# Mutating a minibinder against TsaE

Our target is the tRNA threonylcarbamoyladenosine biosynthesis protein TsaE, from Actinomycetes.

Target sequence: MKLEIPTSEAMERFGESLALVAKAGDVIVLTGELGAGKTTFARGFGRALQLTTPMSSPTFVVARTHQPSTPGEPPVVHIDAYRIGSLAEMADLDVDSDSSIILAEWAAPFASALSDSWLEIVVERPVATELVDIDSDEPRQVSLTAHGANAKNYDRHIAAAGDFS

Starting binder: SLEEFVREIRERIEESIRRVERLMEDASPAQRAELERLKAQLERLARRDLGDEERAERVLERLKEVNYKIGLIAVEMELEAAQ

Backbone model:
């Protein structure tokens, strides 16, 4: 599935929309270059889940767990996988994917070590002329692809993304 | 601190270069050609001036993009070796 997200504010709301349909066991893999909107997406995602700490990229720490404000809701594990170089290294993080929601940046190559199924979200800046104005709030192209044996578990997210546009 | 941030970035670039060099040992000709291009990008990043936070952040994000591409090749090689 593909859609266009026209502004930073829309990207944040998109993150919120996907968070509201997320459940424990969900693995969401987020890929995008600098300035694509990954941080904005994550901020909206974490805010909608009312996490006790704001979501910011864990980068050098690799993984950070965010607890919900509401008892009984799952925690969110935020992973930045740019340092991960093998399936074994990803598995060594020993994240409890069954009881958590996982948001994993740069993790697409190694996502199968986290779960049998995952939702891949790719955020791209437009293929533009060389005169892209970085100060403009230009549209982003977003694609969603569910992978693995239980890819249908992500029909909720795909429907939410379809309703967003 | 900025000094700690810069030091971490430089260490991560060197780590990535070493990873690419290890992967090249078992790479096919096509994989090796792509790994050589990625190594050249890492070497350019290693030479960048990290004199302020904004420059350092840009280099870090570029490193993440390069590492993603290295990761795609690494997984391809793992799957081929398992055959």

Every structure and binding outcome here is computed, not measured.

## Glutamate 65 to proline, lysine 69 to aspartate

As for glutamate 65 to proline with lysine 69 to aspartate, the binder ends up with better predicted binding, and this mutant becomes our template. In the third helix, Glu65 sits near the target's Glu33, like charge against like. Proline removes that pairing and keeps the packing on the target's Trp106, though a hydrogen bond to its Leu34 backbone goes. Relief of repulsion may help, but we cannot divide the credit, even though position 69 makes no lasting contact.

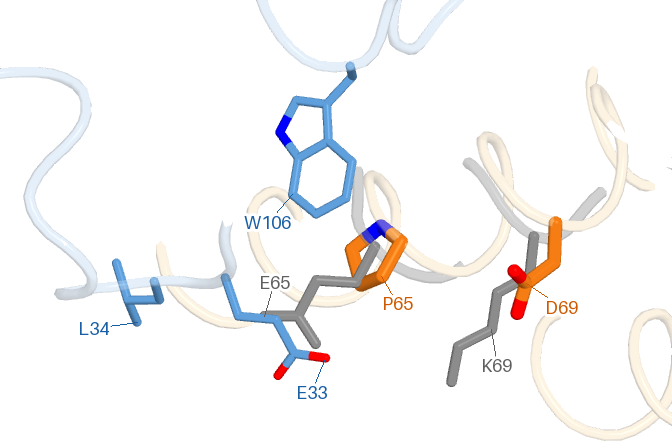
Glutamate 65 to proline and lysine 69 to aspartate, with old side chains gray, new ones orange, and the target's Glu33, Leu34 and Trp106 blue. Dashes in these pictures mark polar contacts in a single prediction; the text counts only contacts that most of the models share.

## Lysine 64 to glutamate

It is through lysine 64 to glutamate that we next modify the binder, and its predicted affinity falls sharply. Lys64 forms a salt bridge with the target's Asp80 and lies against its Tyr82 and Trp106. The mutant has no reliable docking, plausibly because acid would now face acid.

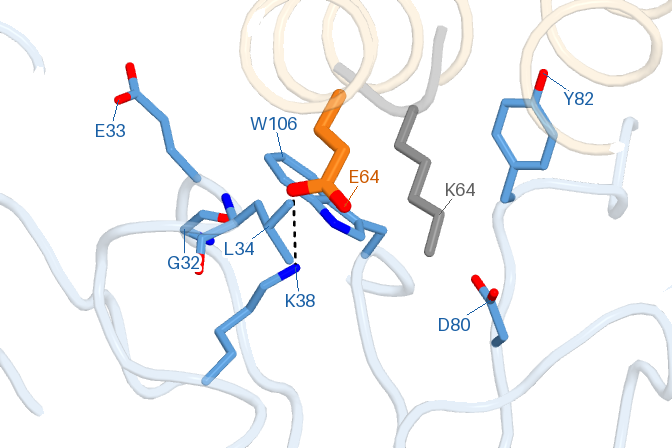
Lysine 64 to glutamate, near the target's Asp80, Tyr82 and Trp106.

## Arginine 19 to tyrosine, leucine 63 to glutamine

Engineered into the template, arginine 19 to tyrosine and leucine 63 to glutamine loosen predicted binding. In the first helix, Tyr19 trades arginine's salt bridge with the target's Glu89 for a hydrogen bond to its Gly85 backbone. Gln63 rests on the target's Tyr82, which leucine only grazes. The lost charge pair may be the cost, but neither mutation is tested alone.

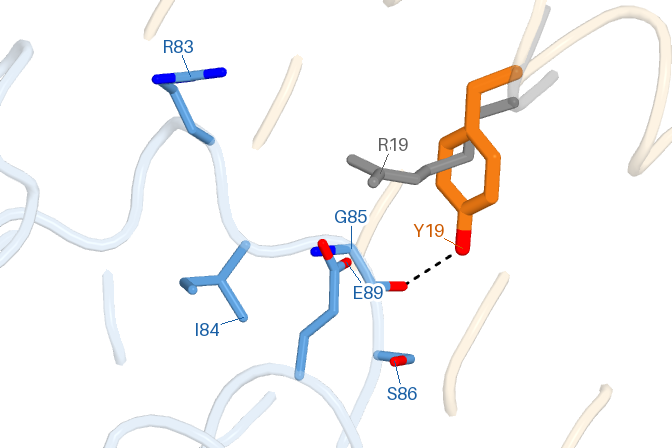
Arginine 19 to tyrosine, beside the target's Gly85 and Glu89.

## Glutamate 61 to alanine, leucine 63 to arginine

With glutamate 61 to alanine and leucine 63 to arginine, the binder ends up far worse in predicted binding. Alanine shortens a side chain that leans on the target's Leu34, while arginine brings a long, charged group near its Tyr82. No dependable pose emerges, and either could be responsible.

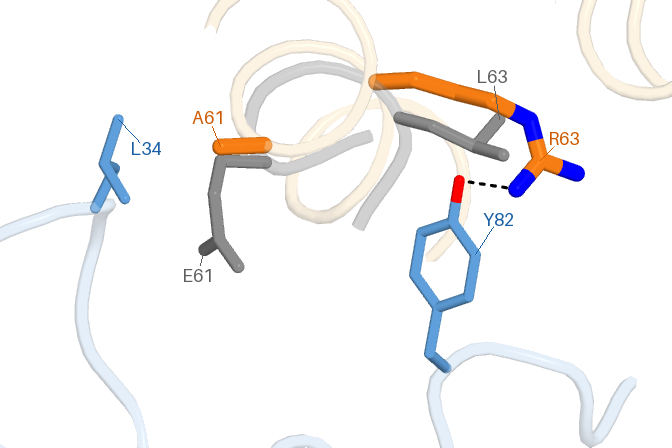
Glutamate 61 to alanine and leucine 63 to arginine, with the target's Leu34 and Tyr82.

## Lysine 64 to valine

Through lysine 64 to valine, the binder's computed affinity drops steeply, and its placement becomes uncertain. Valine is short and neutral, so it cannot pair with the target's Asp80. Repulsion alone, then, seems not to be the whole story here: the position appears to need reach and positive charge.

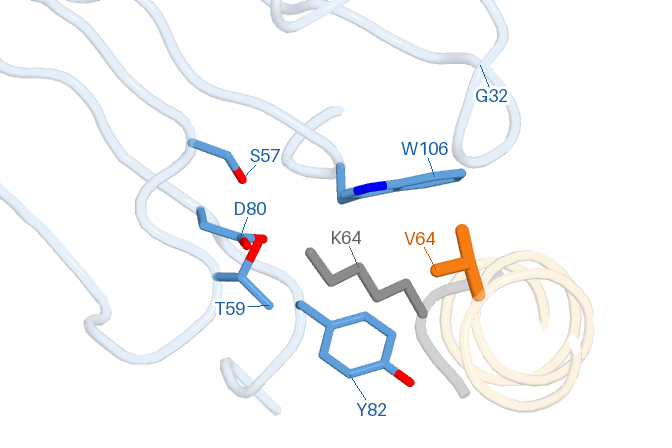
Lysine 64 to valine, near the target's Asp80, Tyr82 and Trp106.

## Glutamate 8 to methionine

Built into the template, the glutamate 8 to methionine mutation roughly preserves predicted binding. Both side chains lie on the target's Phe60, but methionine gives up a salt bridge to its Arg83, suggesting that this bridge is dispensable. With no gain, we keep glutamate.

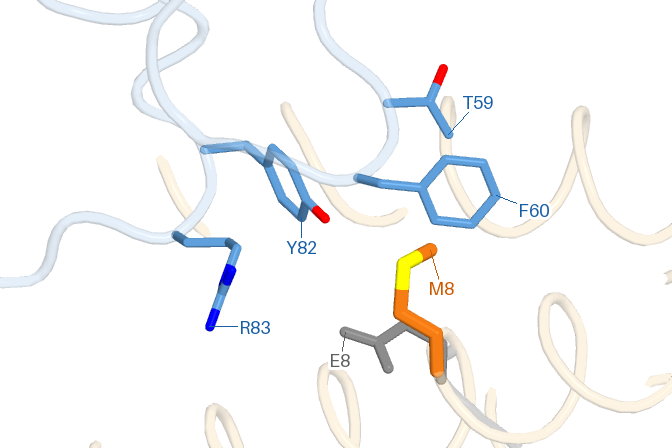
Glutamate 8 to methionine, beside the target's Phe60 and Arg83.

## Tyrosine 68 to aspartate

As for tyrosine 68 to aspartate, predicted binding ends up far worse. The tyrosine ring covers the target's Thr31, Trp106, Ala108 and Pro109. A small, charged side chain is probably a poor cover for this largely nonpolar patch, and the mutant finds no convincing pose.

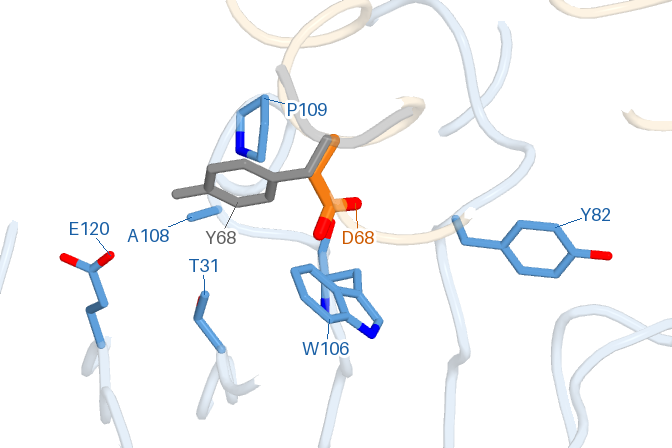
Tyrosine 68 to aspartate, laid onto the template's pose, with the target's Thr31, Trp106, Ala108 and Pro109.

## Lysine 64 to arginine

We modify the binder through lysine 64 to arginine, and its predicted affinity falls, though less than with glutamate or valine. Arginine keeps the target's Asp80, Tyr82 and Trp106 as partners and adds a hydrogen bond to its Thr59. Elsewhere, the binder's Val75 leaves the target's Pro109. Perhaps the charge suits this site while the bulkier tip fits less well.

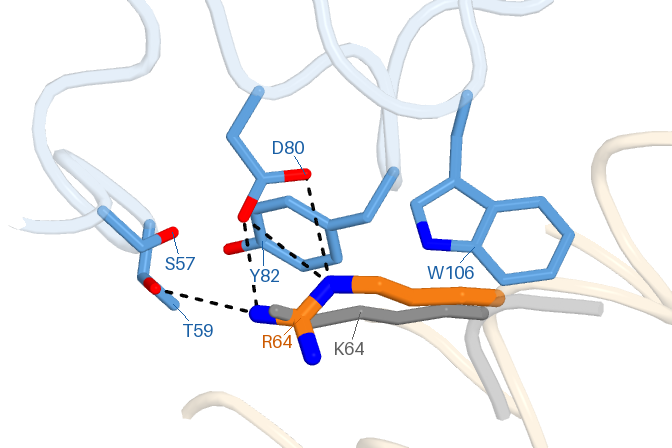
Lysine 64 to arginine, among the target's Thr59, Asp80, Tyr82 and Trp106.

## Glycine 71 to tyrosine

Engineered into the template, the glycine 71 to tyrosine mutation greatly loosens predicted binding. Gly71 just brushes the target's Pro109 and Phe110. The mutant cannot be placed with confidence, so I suspect there is too little room for a ring.

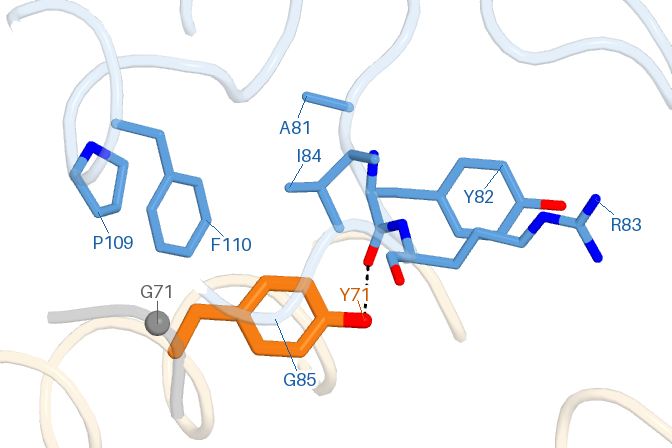
Glycine 71 to tyrosine, near the target's Pro109 and Phe110.

## Arginine 12 to lysine

With arginine 12 to lysine, the binder ends up far worse in computed binding. Arg12 lies against the target's Arg83 despite their like charges. Lysine stays there, hydrogen bonds to that residue's backbone and touches the target's Tyr82, while the binder's Leu60 slips off the target's Phe60. These contacts hardly explain so large a loss.

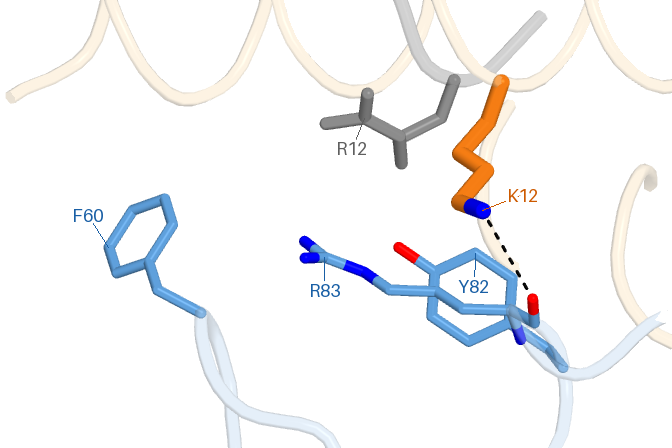
Arginine 12 to lysine, with the target's Phe60, Tyr82 and Arg83.

## Arginine 12 to lysine, proline 65 to arginine

It is through arginine 12 to lysine plus proline 65 to arginine that we now modify the binder, and predicted affinity falls a long way. Lys12 remains beside the target's Arg83. Arg65 gains a salt bridge to the target's Glu33, while the binder's Arg19 loses its bridge to the target's Glu89. Since Lys12 alone is already costly, we can say only that Arg65 does not rescue it.

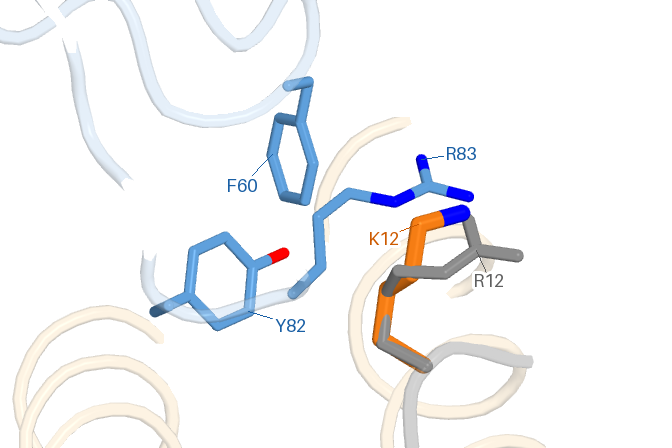
Arginine 12 to lysine in the double mutant, with the target's Phe60, Tyr82 and Arg83.

## Glutamate 15 to tyrosine, glutamate 78 to aspartate

Introduced together, glutamate 15 to tyrosine and glutamate 78 to aspartate loosen predicted binding severely. Position 15 goes from skimming the target's Arg83 to skimming its Glu89, and the shorter Asp78 no longer reaches its Leu87. The binder's Val75 also loses that leucine, and its Arg19 loses the Glu89 salt bridge. Any of these losses might contribute.

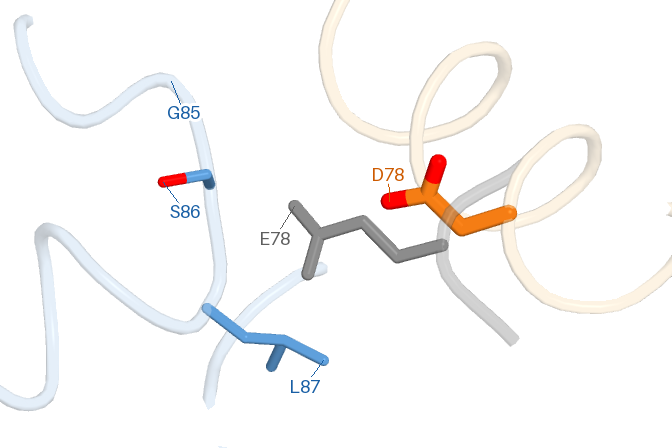
Glutamate 78 to aspartate, near the target's Ser86 and Leu87.

## Tyrosine 68 to arginine

As for tyrosine 68 to arginine, the binder ends up with far weaker predicted binding and no trustworthy pose. Neither charge replaces the ring, which suggests that the patch around the target's Trp106 and Pro109 prefers a broad, uncharged face.

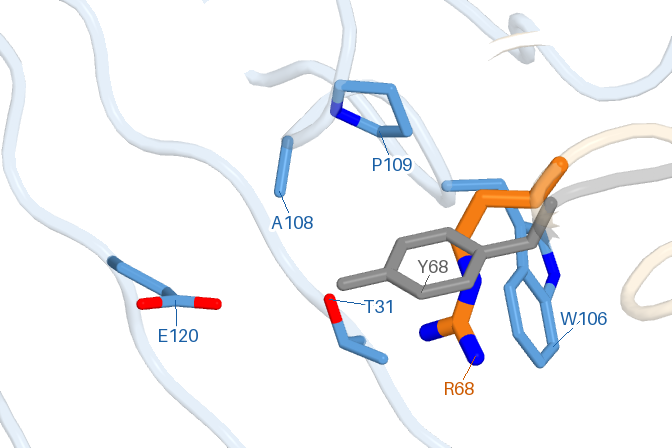
Tyrosine 68 to arginine, laid onto the template's pose, with the target's Thr31, Trp106, Ala108 and Pro109.

## Leucine 72 to tryptophan

Through leucine 72 to tryptophan, the binder's predicted affinity rises, and this mutant becomes the template. Leucine rests on the target's Pro109; tryptophan keeps that contact and extends to its Ala108. The larger ring probably buries more of this nonpolar loop.

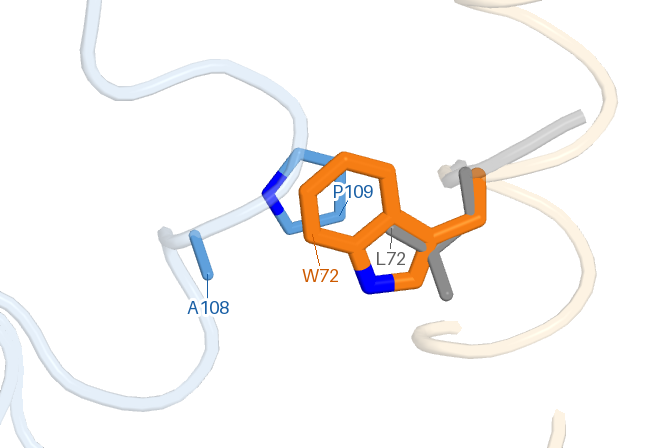
Leucine 72 to tryptophan, against the target's Ala108 and Pro109.

## Glutamate 14 to arginine, glycine 71 to alanine

Engineered into the template, glutamate 14 to arginine and glycine 71 to alanine leave predicted binding about the same, and we carry neither forward. Position 14 stays off the target, while Ala71 settles against the target's Pro109 and Phe110. A methyl group apparently fits where a ring does not.

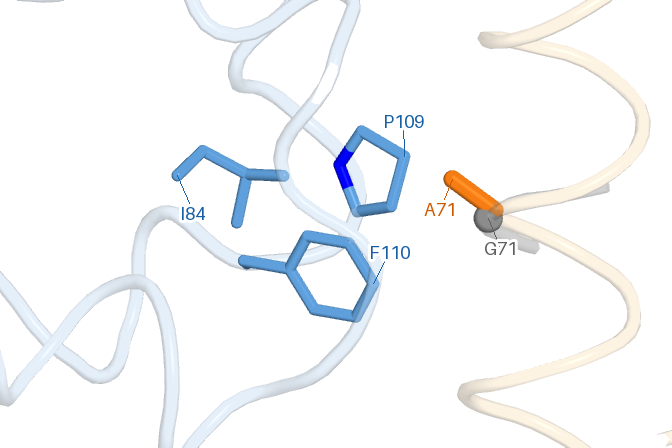
Glycine 71 to alanine, beside the target's Pro109 and Phe110.

## Methionine 24 to leucine, serine 28 to asparagine

As for methionine 24 to leucine with serine 28 to asparagine, the binder is expected to bind about as well as before. These positions, in the first helix and the following loop, make no lasting target contact before or after. The template stands.

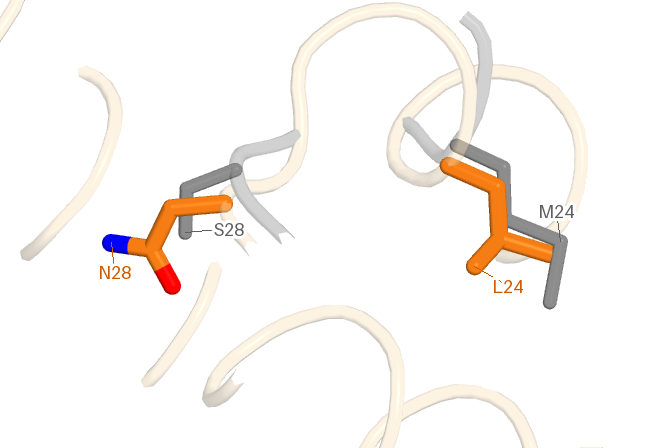
Methionine 24 to leucine and serine 28 to asparagine, with no target residue close enough to draw.

## Glutamate 61 to arginine

It is through glutamate 61 to arginine that the binder is modified, and its computed affinity falls. The side chain leaves the target's Leu34 to lie on its Ile134 and form a salt bridge with its Asp135. The new partners seem not to compensate, so we keep Glu61.

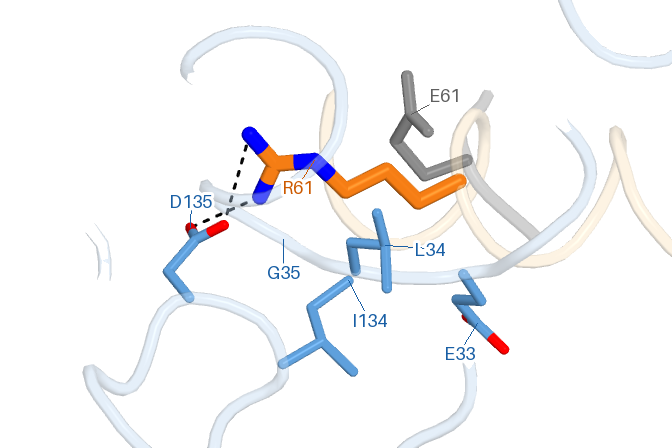
Glutamate 61 to arginine, with the target's Leu34, Ile134 and Asp135.

## What the predictions favor

Our best design carries glutamate 65 to proline, lysine 69 to aspartate and leucine 72 to tryptophan. It docks confidently and is predicted to bind far better than the starting binder.

Final binder: SLEEFVREIRERIEESIRRVERLMEDASPAQRAELERLKAQLERLARRDLGDEERAERVLERLKPVNYDIGWIAVEMELEAAQ

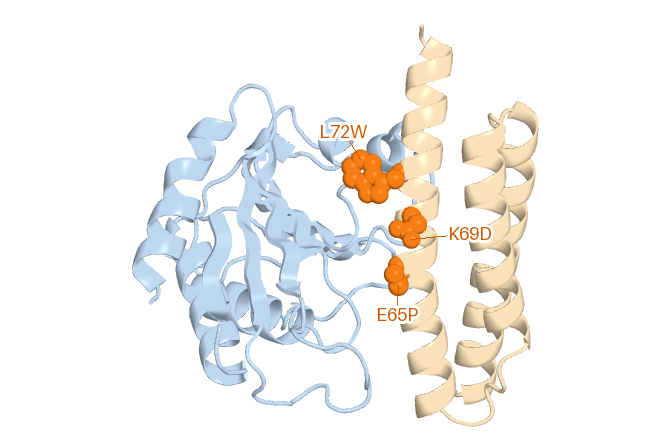
The final complex, with the target pale blue, the binder pale orange and the mutated side chains as orange spheres.

So what does TsaE want? On the binder's third helix, the predictions favor lysine at 64 to meet the target's Asp80, and aromatic rings at 68 and 72 over its stretch from Trp106 to Pro109. They favor a small residue at 71, glutamate over arginine at 61, and Pro65 with Asp69, a pair tested only together. On the first helix, they favor arginine at 12, against the target's Arg83, and more tentatively at 19, facing its Glu89.

They disfavor charge at 68, bulk at 71, and even the conservative swaps of lysine and arginine at 12 and 64. And an added salt bridge or hydrogen bond, on its own, is no promise of tighter predicted binding.